Side-chain preferences of a nanobody against Maritalea TsaE

The target is TsaE from Maritalea, a protein involved in making the threonylcarbamoyladenosine modification of tRNA. The site combines the end of an N-terminal helix and the loop after it with neighbouring loops and a helix near the C-terminus.

Target sequence: MIHDDQLSIILVSERATLDFAKMLYSLMQPGDIVTLTGDLGAGKSFLARALLRHAANDPELEVPSPTFSLVQNYQLPNQSFLHADLYRLSDESEAQELGLFDDDQAVLLIEWPERLPGLVERATFNLSLHLISEMLDGRTLHVWGEPTRLEALAHVVESGSDSGIKLI

Starting nanobody: QWQLVESGGGLVQAGGSLRLSCTASGFPVSQYSTGWYRQTAGNEREWVAFILREDDTVYADSVKGRFTISRDNAKNTVYLQMNSLKPEDTAVYYCATGRRRPGGQISWGQGTPVTVSS

The two are predicted to dock like this:
Amino acid sequence: MIHDDQLSIILVSERATLDFAKMLYSLMQPGDIVTLTGDLGAGKSFLARALLRHAANDPELEVPSPTFSLVQNYQLPNQSFLHADLYRLSDESEAQELGLFDDDQAVLLIEWPERLPGLVERATFNLSLHLISEMLDGRTLHVWGEPTRLEALAHVVESGSDSGIKLI
Amino acid sequence: QWQLVESGGGLVQAGGSLRLSCTASGFPVSQYSTGWYRQTAGNEREWVAFILREDDTVYADSVKGRFTISRDNAKNTVYLQMNSLKPEDTAVYYCATGRRRPGGQISWGQGTPVTVSS
């Protein structure tokens, strides 16, 4: 159920986060923009890596942090991805020089989206991941973005048999 | 330009079956989620089922166990097999894809009417 134009999801374990990454990939489409925010150490990189490894069908795929390179390109057989961390982005022209938007069929996984004005408003999914104090590997995930895409995600979560992923 | 064409609706007695088809041109249905919705007169359009890019399927509670969504990638077509039909299933059925038109709009076709008589 969507409340205040967002979904709130509990991921009860690291396994639940892996299963959520697979679920998110199954909902993704060419050209989607997905932003990642949240607490330091909450698992944004873990989620991005899980998703890319699933999409590649390669559990050993190297997914280095894009903190210094700004953009990492993944030309996978069934879907291209760009994984970006915009913390060090100097201005909008640098995003163009890095080719962030050159491939309109690529899925963008973007950390620190605030550095590029207007990006959050046009994203398909905005994800905010937060620690749960009394649940070591548990996370709260807030998702907002395109209404019909959020509706699809809510239906998938509610219909799933995975007891580790719970819509709040 | 891409498009979706719905077909297969008709009149059927309660307890009967129908198969609806949604054929895409201009894009591969395998890369996008595709769903069925339905609308009765005077009501909002209601979600029925989705099929996702890895063939995972999701159903509304009201149709679970009776309806099956499937996809034939070679024919670029999504099906809704409707079994054990009830008068409550009477509606115009619409197919929609997660692929957006320019400007972010979902485009709905004319739909395919289904009538279930008692």

Every structure here, like every gain, loss or unchanged result, is a computed estimate and has not been measured. Residues are numbered sequentially along each chain, without an antibody numbering scheme. All mutations are in the nanobody, and each variant is compared with the parent sequence, meaning the best design up to that point.

Leu52Ala shortens a CDR2 leucine that rests against target Ser26. The mutation is predicted to diminish binding and is not kept. No reliable pose emerges, so lost packing is only a possible explanation.

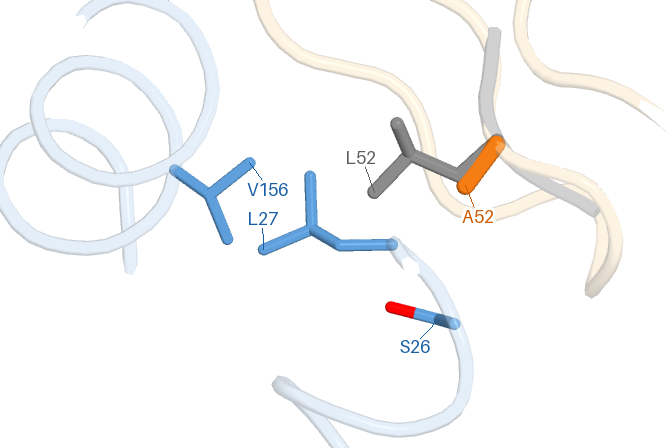
Leu52Ala near target Ser26, Leu27 and Val156, with the old side chain gray, the new one orange and target residues blue. Dashes in these pictures mark polar contacts in a single prediction; only those that persist from model to model count as bonds in the text.

Asp56Asn removes the charge from a CDR2 residue that only grazes target Ser26. It comes out ahead in the prediction and joins the parent sequence. Asn56 makes the same marginal contact, while nanobody Arg53 gains a hydrogen bond to target Tyr25. The benefit may therefore be indirect, with the neutral amide letting CDR2 settle better.

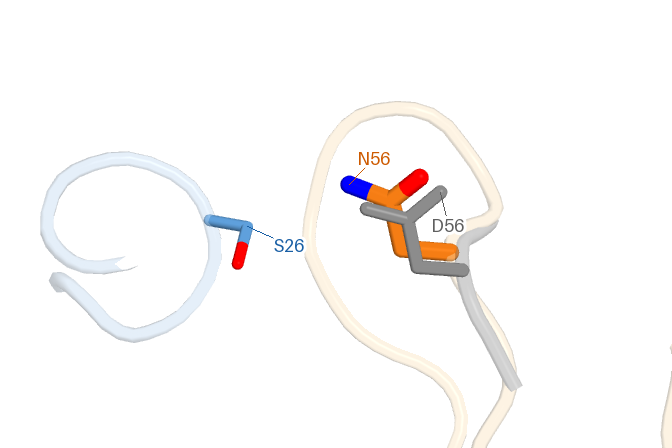
Asp56Asn beside target Ser26.

Leu52Ala is next made with Asn56 present, where the leucine lies against target Ser26 and Leu27. It is predicted to destabilize the complex greatly, and the leucine stays. The variant cannot be placed with confidence, though this parent may depend on the leucine's nonpolar bulk to seat CDR2.

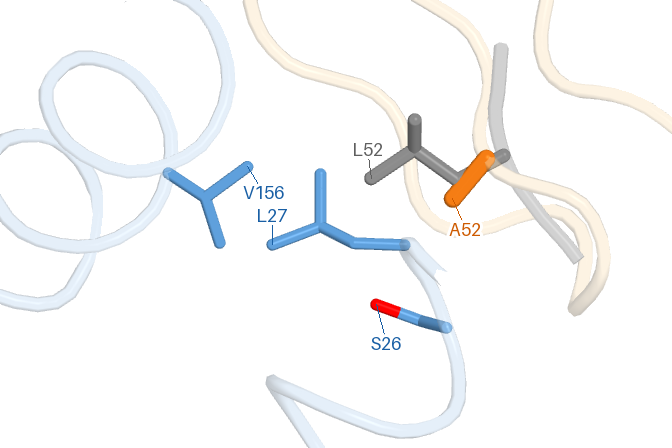
Leu52Ala with target Ser26, Leu27 and Val156.

Arg100Ser replaces a CDR3 arginine that leans on target Glu146 and forms a salt bridge with it. The change is predicted to boost binding and is carried forward. Ser100 lies against target Gly31 and Asp32, hydrogen bonding to Asp32 and the backbone of Pro30, while nanobody Ser33 loses its side-chain hydrogen bond to target Gln29. A short hydroxyl fitted close to this loop is probably worth more than a salt bridge at the end of a flexible side chain.

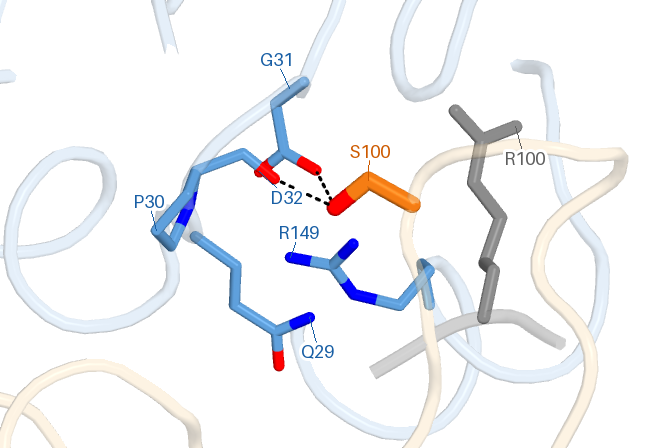
Arg100Ser with target Gln29, Pro30, Gly31, Asp32 and Arg149.

Tyr32Trp+Ser100Asn enlarges two residues facing that same loop. In CDR1, Tyr32 covers target Gln29 and Pro30, while Ser100 contacts target Pro30 through Asp32. The pair comes out far behind in the prediction and is dropped. No dependable pose is found. Crowding is plausible, but neither mutation can be blamed individually.

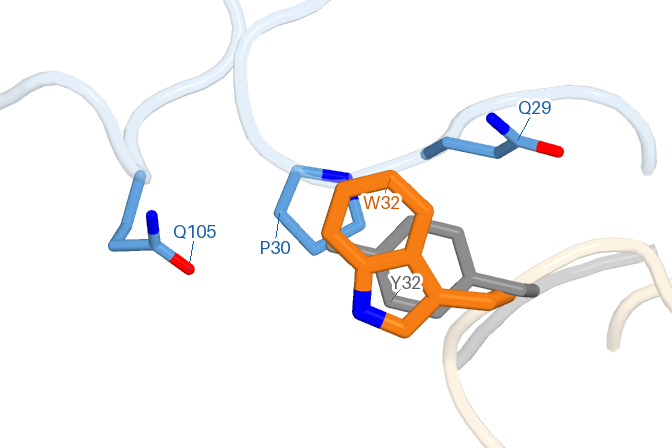
Tyr32Trp near target Gln29, Pro30 and Gln105.

Ser33His puts a ring on a CDR1 residue whose backbone hydrogen bonds to target Gln29. Binding is predicted to diminish sharply, so the serine remains. Without a trustworthy structure the cause is uncertain, but an imidazole may be too bulky where the backbone approaches the target so closely.

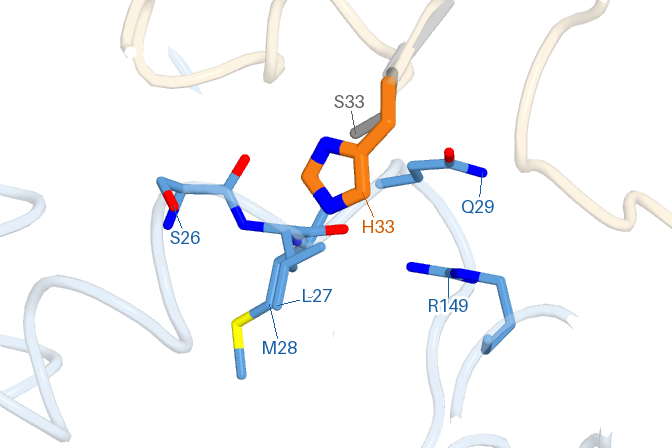
Ser33His with target Ser26 through Gln29 and Arg149.

Arg99Leu exchanges a CDR3 arginine in faint contact with target Gln29 for a nonpolar residue. The variant comes out behind in the prediction and is set aside. Leu99 only brushes target Thr148 and Arg149, and such sparse contacts do not explain the loss.

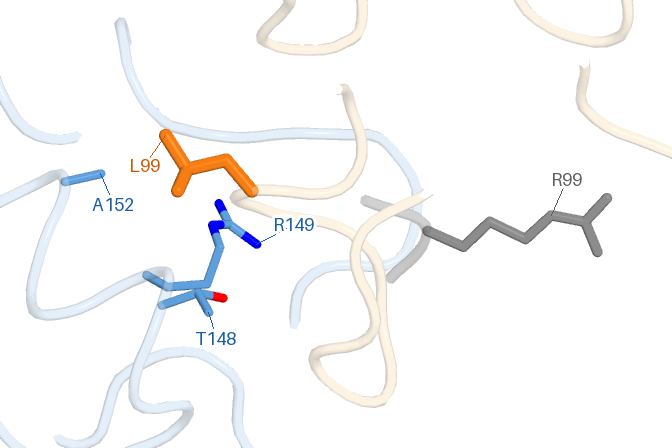
Arg99Leu near target Thr148, Arg149 and Ala152.

Arg53Tyr alters a heavily connected CDR2 residue. The arginine lies along target Tyr25, Ser26 and Gln79, hydrogen bonds to Tyr25, Gln79 and the backbones of Met28 and Asn78, and pairs its own backbone with that of Ser26. Tyrosine is predicted to destabilize the complex severely and is not adopted. The resulting pose is uncertain, but a rigid ring with one hydroxyl is unlikely to replace the several donors of a guanidinium group.

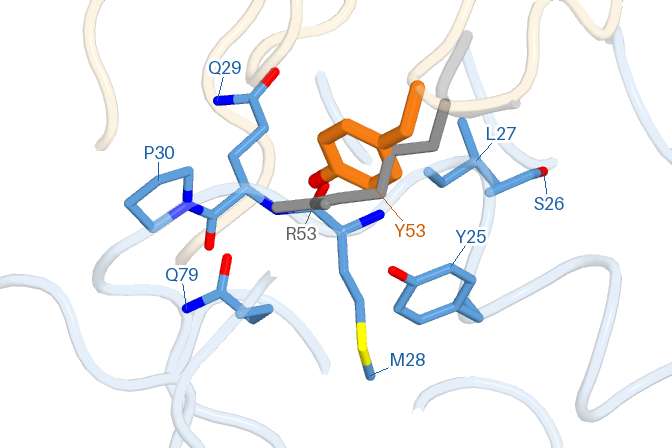
Arg53Tyr with target Tyr25 through Pro30 and Gln79.

Leu52Ala is now made in the parent sequence carrying Asn56 and Ser100, where the leucine still rests on target Ser26 and Leu27. Here it is predicted to stabilize the complex, and it is kept. Ala52 scarcely reaches those residues, but elsewhere on the nanobody Phe50 meets target Leu27, Asn56 hydrogen bonds to target Ser26, and Arg101 contacts target Asp104. Only Arg100Ser separates this background from the last one in which alanine fared badly. That mutation may shift the nanobody enough for a smaller residue 52 to let its neighbours close in.

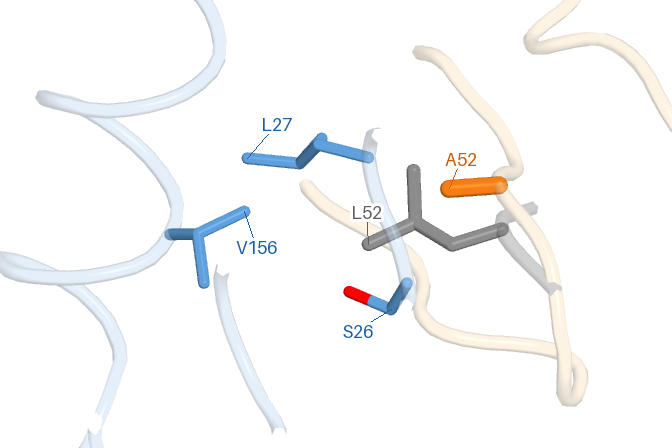
Leu52Ala beside target Ser26, Leu27 and Val156.

Arg101Ser trims a CDR3 arginine that touches target Gly31 and Asp104 and hydrogen bonds to the backbones of target Gly31 and Ala106. It falls far behind in the prediction, leaving the parent sequence unchanged. No convincing pose is obtained, but serine is presumably too short to span those backbone groups.

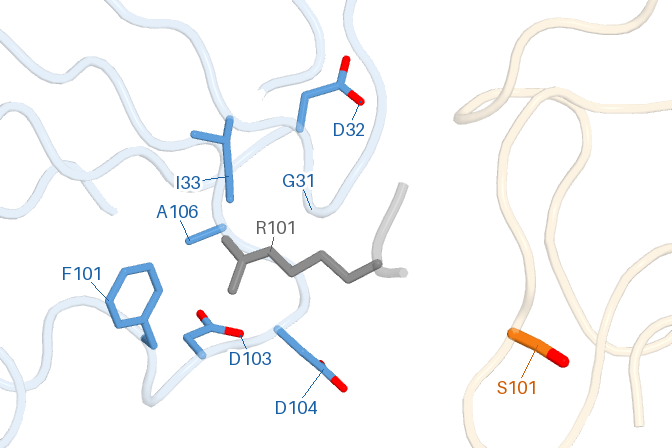
Arg101Ser with target residues including Gly31, Asp32, Asp104 and Ala106.

Gln31Arg+Ser100Arg introduces two arginines. In CDR1, Gln31 sits against target Pro30 and hydrogen bonds to the backbone of target Asn78. Ser100 bonds to target Gln29, Asp32 and the Pro30 backbone, and lies against Gly31 and Asp32. The combination is predicted to diminish binding greatly and is discarded. Arg31 retains only the Pro30 contact, Arg100 turns to target Glu146, and Arg101 loses its hold on target Gly31 and Asp104. This fits the earlier preference for Ser100, although either mutation could contribute.

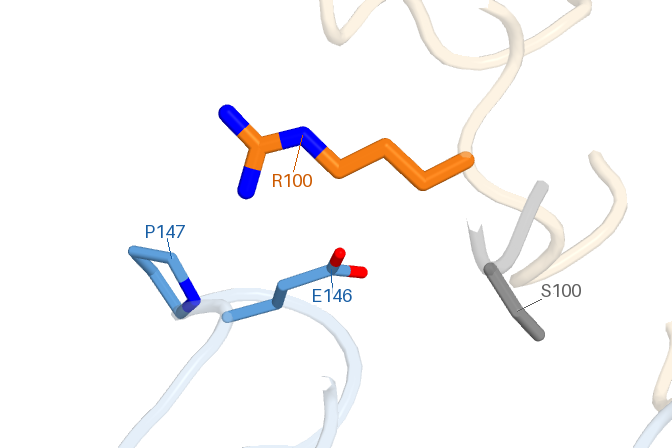
Ser100Arg near target Glu146 and Pro147.

Gly104Asn adds a side chain where CDR3 just skims target Glu146. The prediction is essentially level, and glycine is retained. Asn104 rests on Glu146, and Ser100 and Arg101 gain hydrogen bonds to target Thr124 and the Asp103 backbone, respectively. However, Ser100 gives up its contacts with target Pro30 and Gly31, so the gains and losses may cancel.

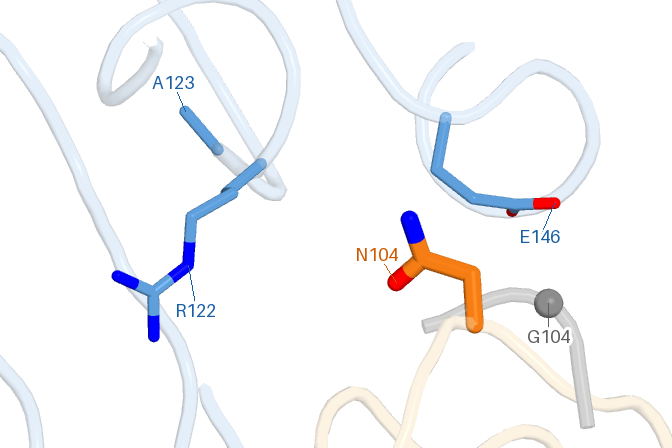
Gly104Asn with target Arg122, Ala123 and Glu146.

Gln31Asn takes one methylene from the side chain that touches target Pro30 and bonds to the Asn78 backbone. It is predicted to destabilize the complex markedly and is not carried forward. Asn31 still meets Pro30 but lacks the hydrogen bond, suggesting that glutamine's reach matters.

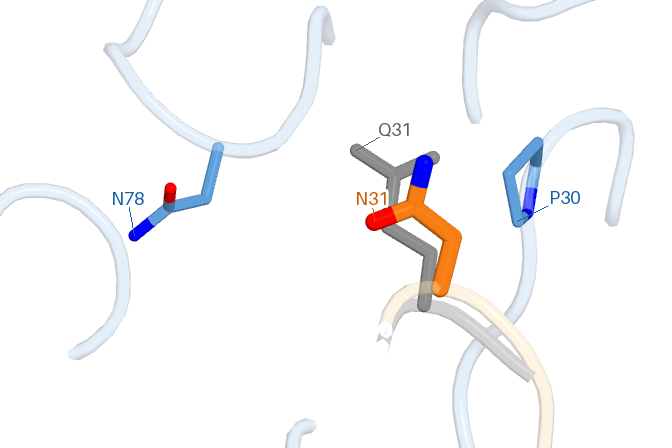
Gln31Asn with target Pro30 and Asn78.

Arg53Ser puts a small polar residue in place of the arginine that links target Tyr25, Ser26, Met28, Asn78 and Gln79. This variant comes out far behind in the prediction, and arginine stays. There is no reliable pose to inspect, but a single short hydroxyl probably cannot bridge these separate stretches of the target.

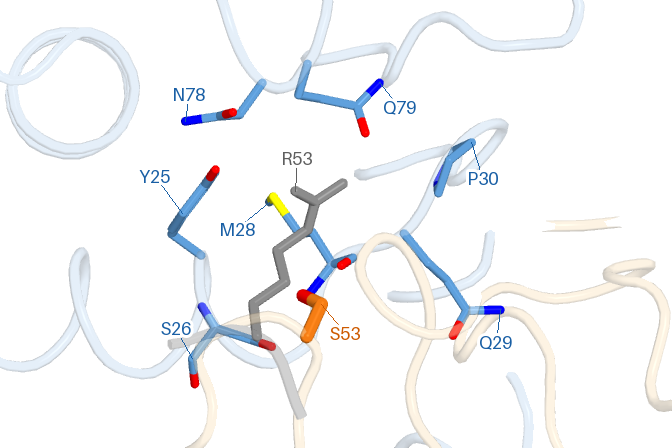
Arg53Ser among target residues including Tyr25, Ser26, Met28, Asn78 and Gln79.

Arg53Ala cuts the same arginine, with the same partners, back to a methyl group. It too is predicted to diminish binding steeply and is rejected. Its placement is again uncertain. Since aromatic, small polar and small nonpolar replacements all fare badly, the position seems to need arginine's combination of length and hydrogen-bond donors.

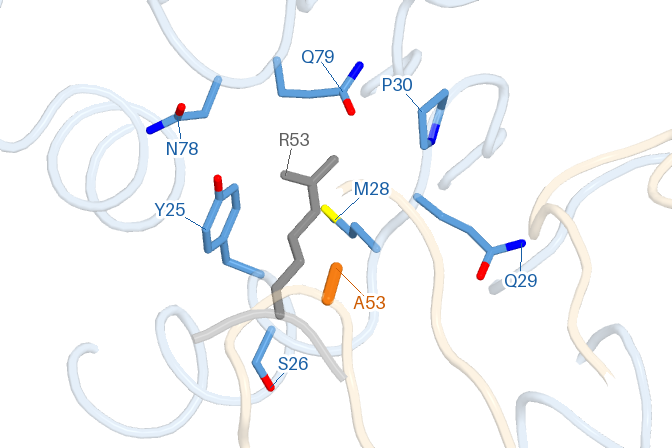
Arg53Ala among target residues including Tyr25, Ser26, Met28, Asn78 and Gln79.

Ser33Val+Gln105Gly changes CDR1 and CDR3 together. Ser33 bonds through its backbone to target Gln29, while nanobody Gln105 has no consistent target contact. The pair is predicted to boost binding greatly and becomes the parent sequence. Val33 keeps the backbone bond and adds packing against target Leu27, the Gly105 backbone hydrogen bonds to target Glu146, and Phe50 gains contact with target His155. In exchange, Arg53 loses its hydrogen bond to target Tyr25, and Ser100 and Arg101 no longer pack against target Asp32 and Asp104, respectively. Better nonpolar packing and a rearranged CDR3 may both help, but their shares cannot be separated.

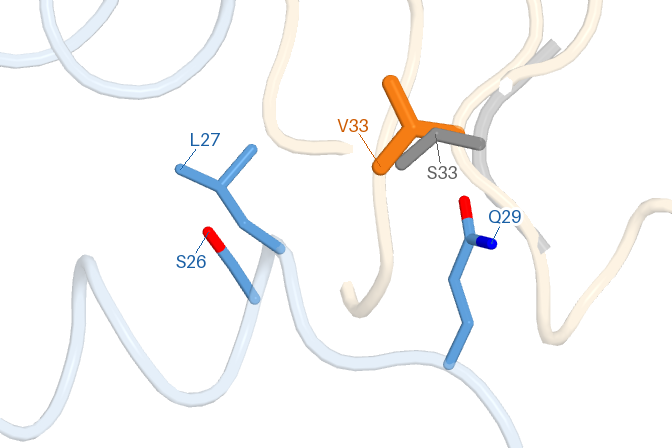
Ser33Val beside target Ser26, Leu27 and Gln29.

Gly105Ile places a branched side chain on the residue whose backbone bonds to target Glu146. Predicted binding is about the same, and the parent sequence stands. Ile105 makes no lasting contact, but the Gly104 backbone takes over the bond to Glu146. Ser100 also regains packing with target Asp32, and Arg101 bonds to the backbone of target Ala106. The loop appears able to compensate, so glycine itself is probably not essential at 105.

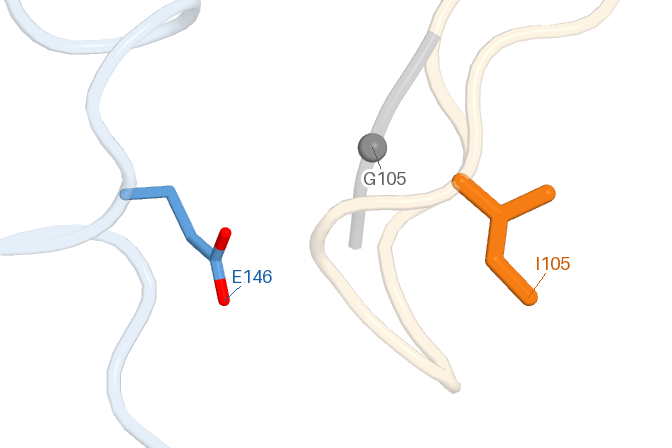
Gly105Ile near target Glu146.

The best design overall carries Ser33Val+Leu52Ala+Asp56Asn+Arg100Ser+Gln105Gly. It comes out far ahead of the starting nanobody in the prediction, with a confidently modelled interface.

Final sequence: QWQLVESGGGLVQAGGSLRLSCTASGFPVSQYVTGWYRQTAGNEREWVAFIAREDNTVYADSVKGRFTISRDNAKNTVYLQMNSLKPEDTAVYYCATGRSRPGGGISWGQGTPVTVSS

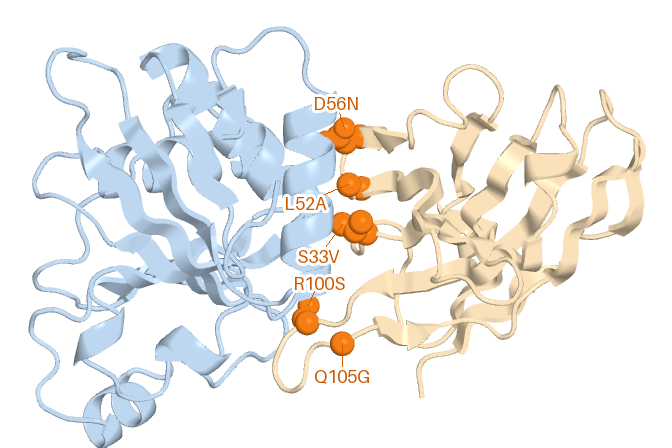
The final complex, with the target pale blue, the nanobody pale orange and side chains that differ from the start as orange spheres.

The predictions favor a binder that grips the target from Tyr25 to Asp32. On the nanobody, this calls for arginine at 53 to tie that stretch to target Asn78 and Gln79, a small hydroxyl at 100 beside the target loop, and glutamine at 31 with Tyr32 over target Pro30. Arginine is also preferred to serine at 101, although its partners vary: in the final model it lies along target Glu121 to Thr124 and forms a salt bridge with Glu146. Nanobody Trp47, Phe50, Val58 and Ile106 cover the target's C-terminal helix, but no variant tests them.

Around these anchors, the predictions favor a neutral amide at 56 and valine at 33, the latter assessed only alongside a change at 105. Alanine at 52 is favored only once Ser100 is present, and positions 104 and 105 tolerate the larger residues tried. The changes they advise against are replacing Arg53, shortening Gln31 or Arg101, placing histidine at 33, leucine at 99 or arginine at 100, and enlarging residues 32 and 100 together.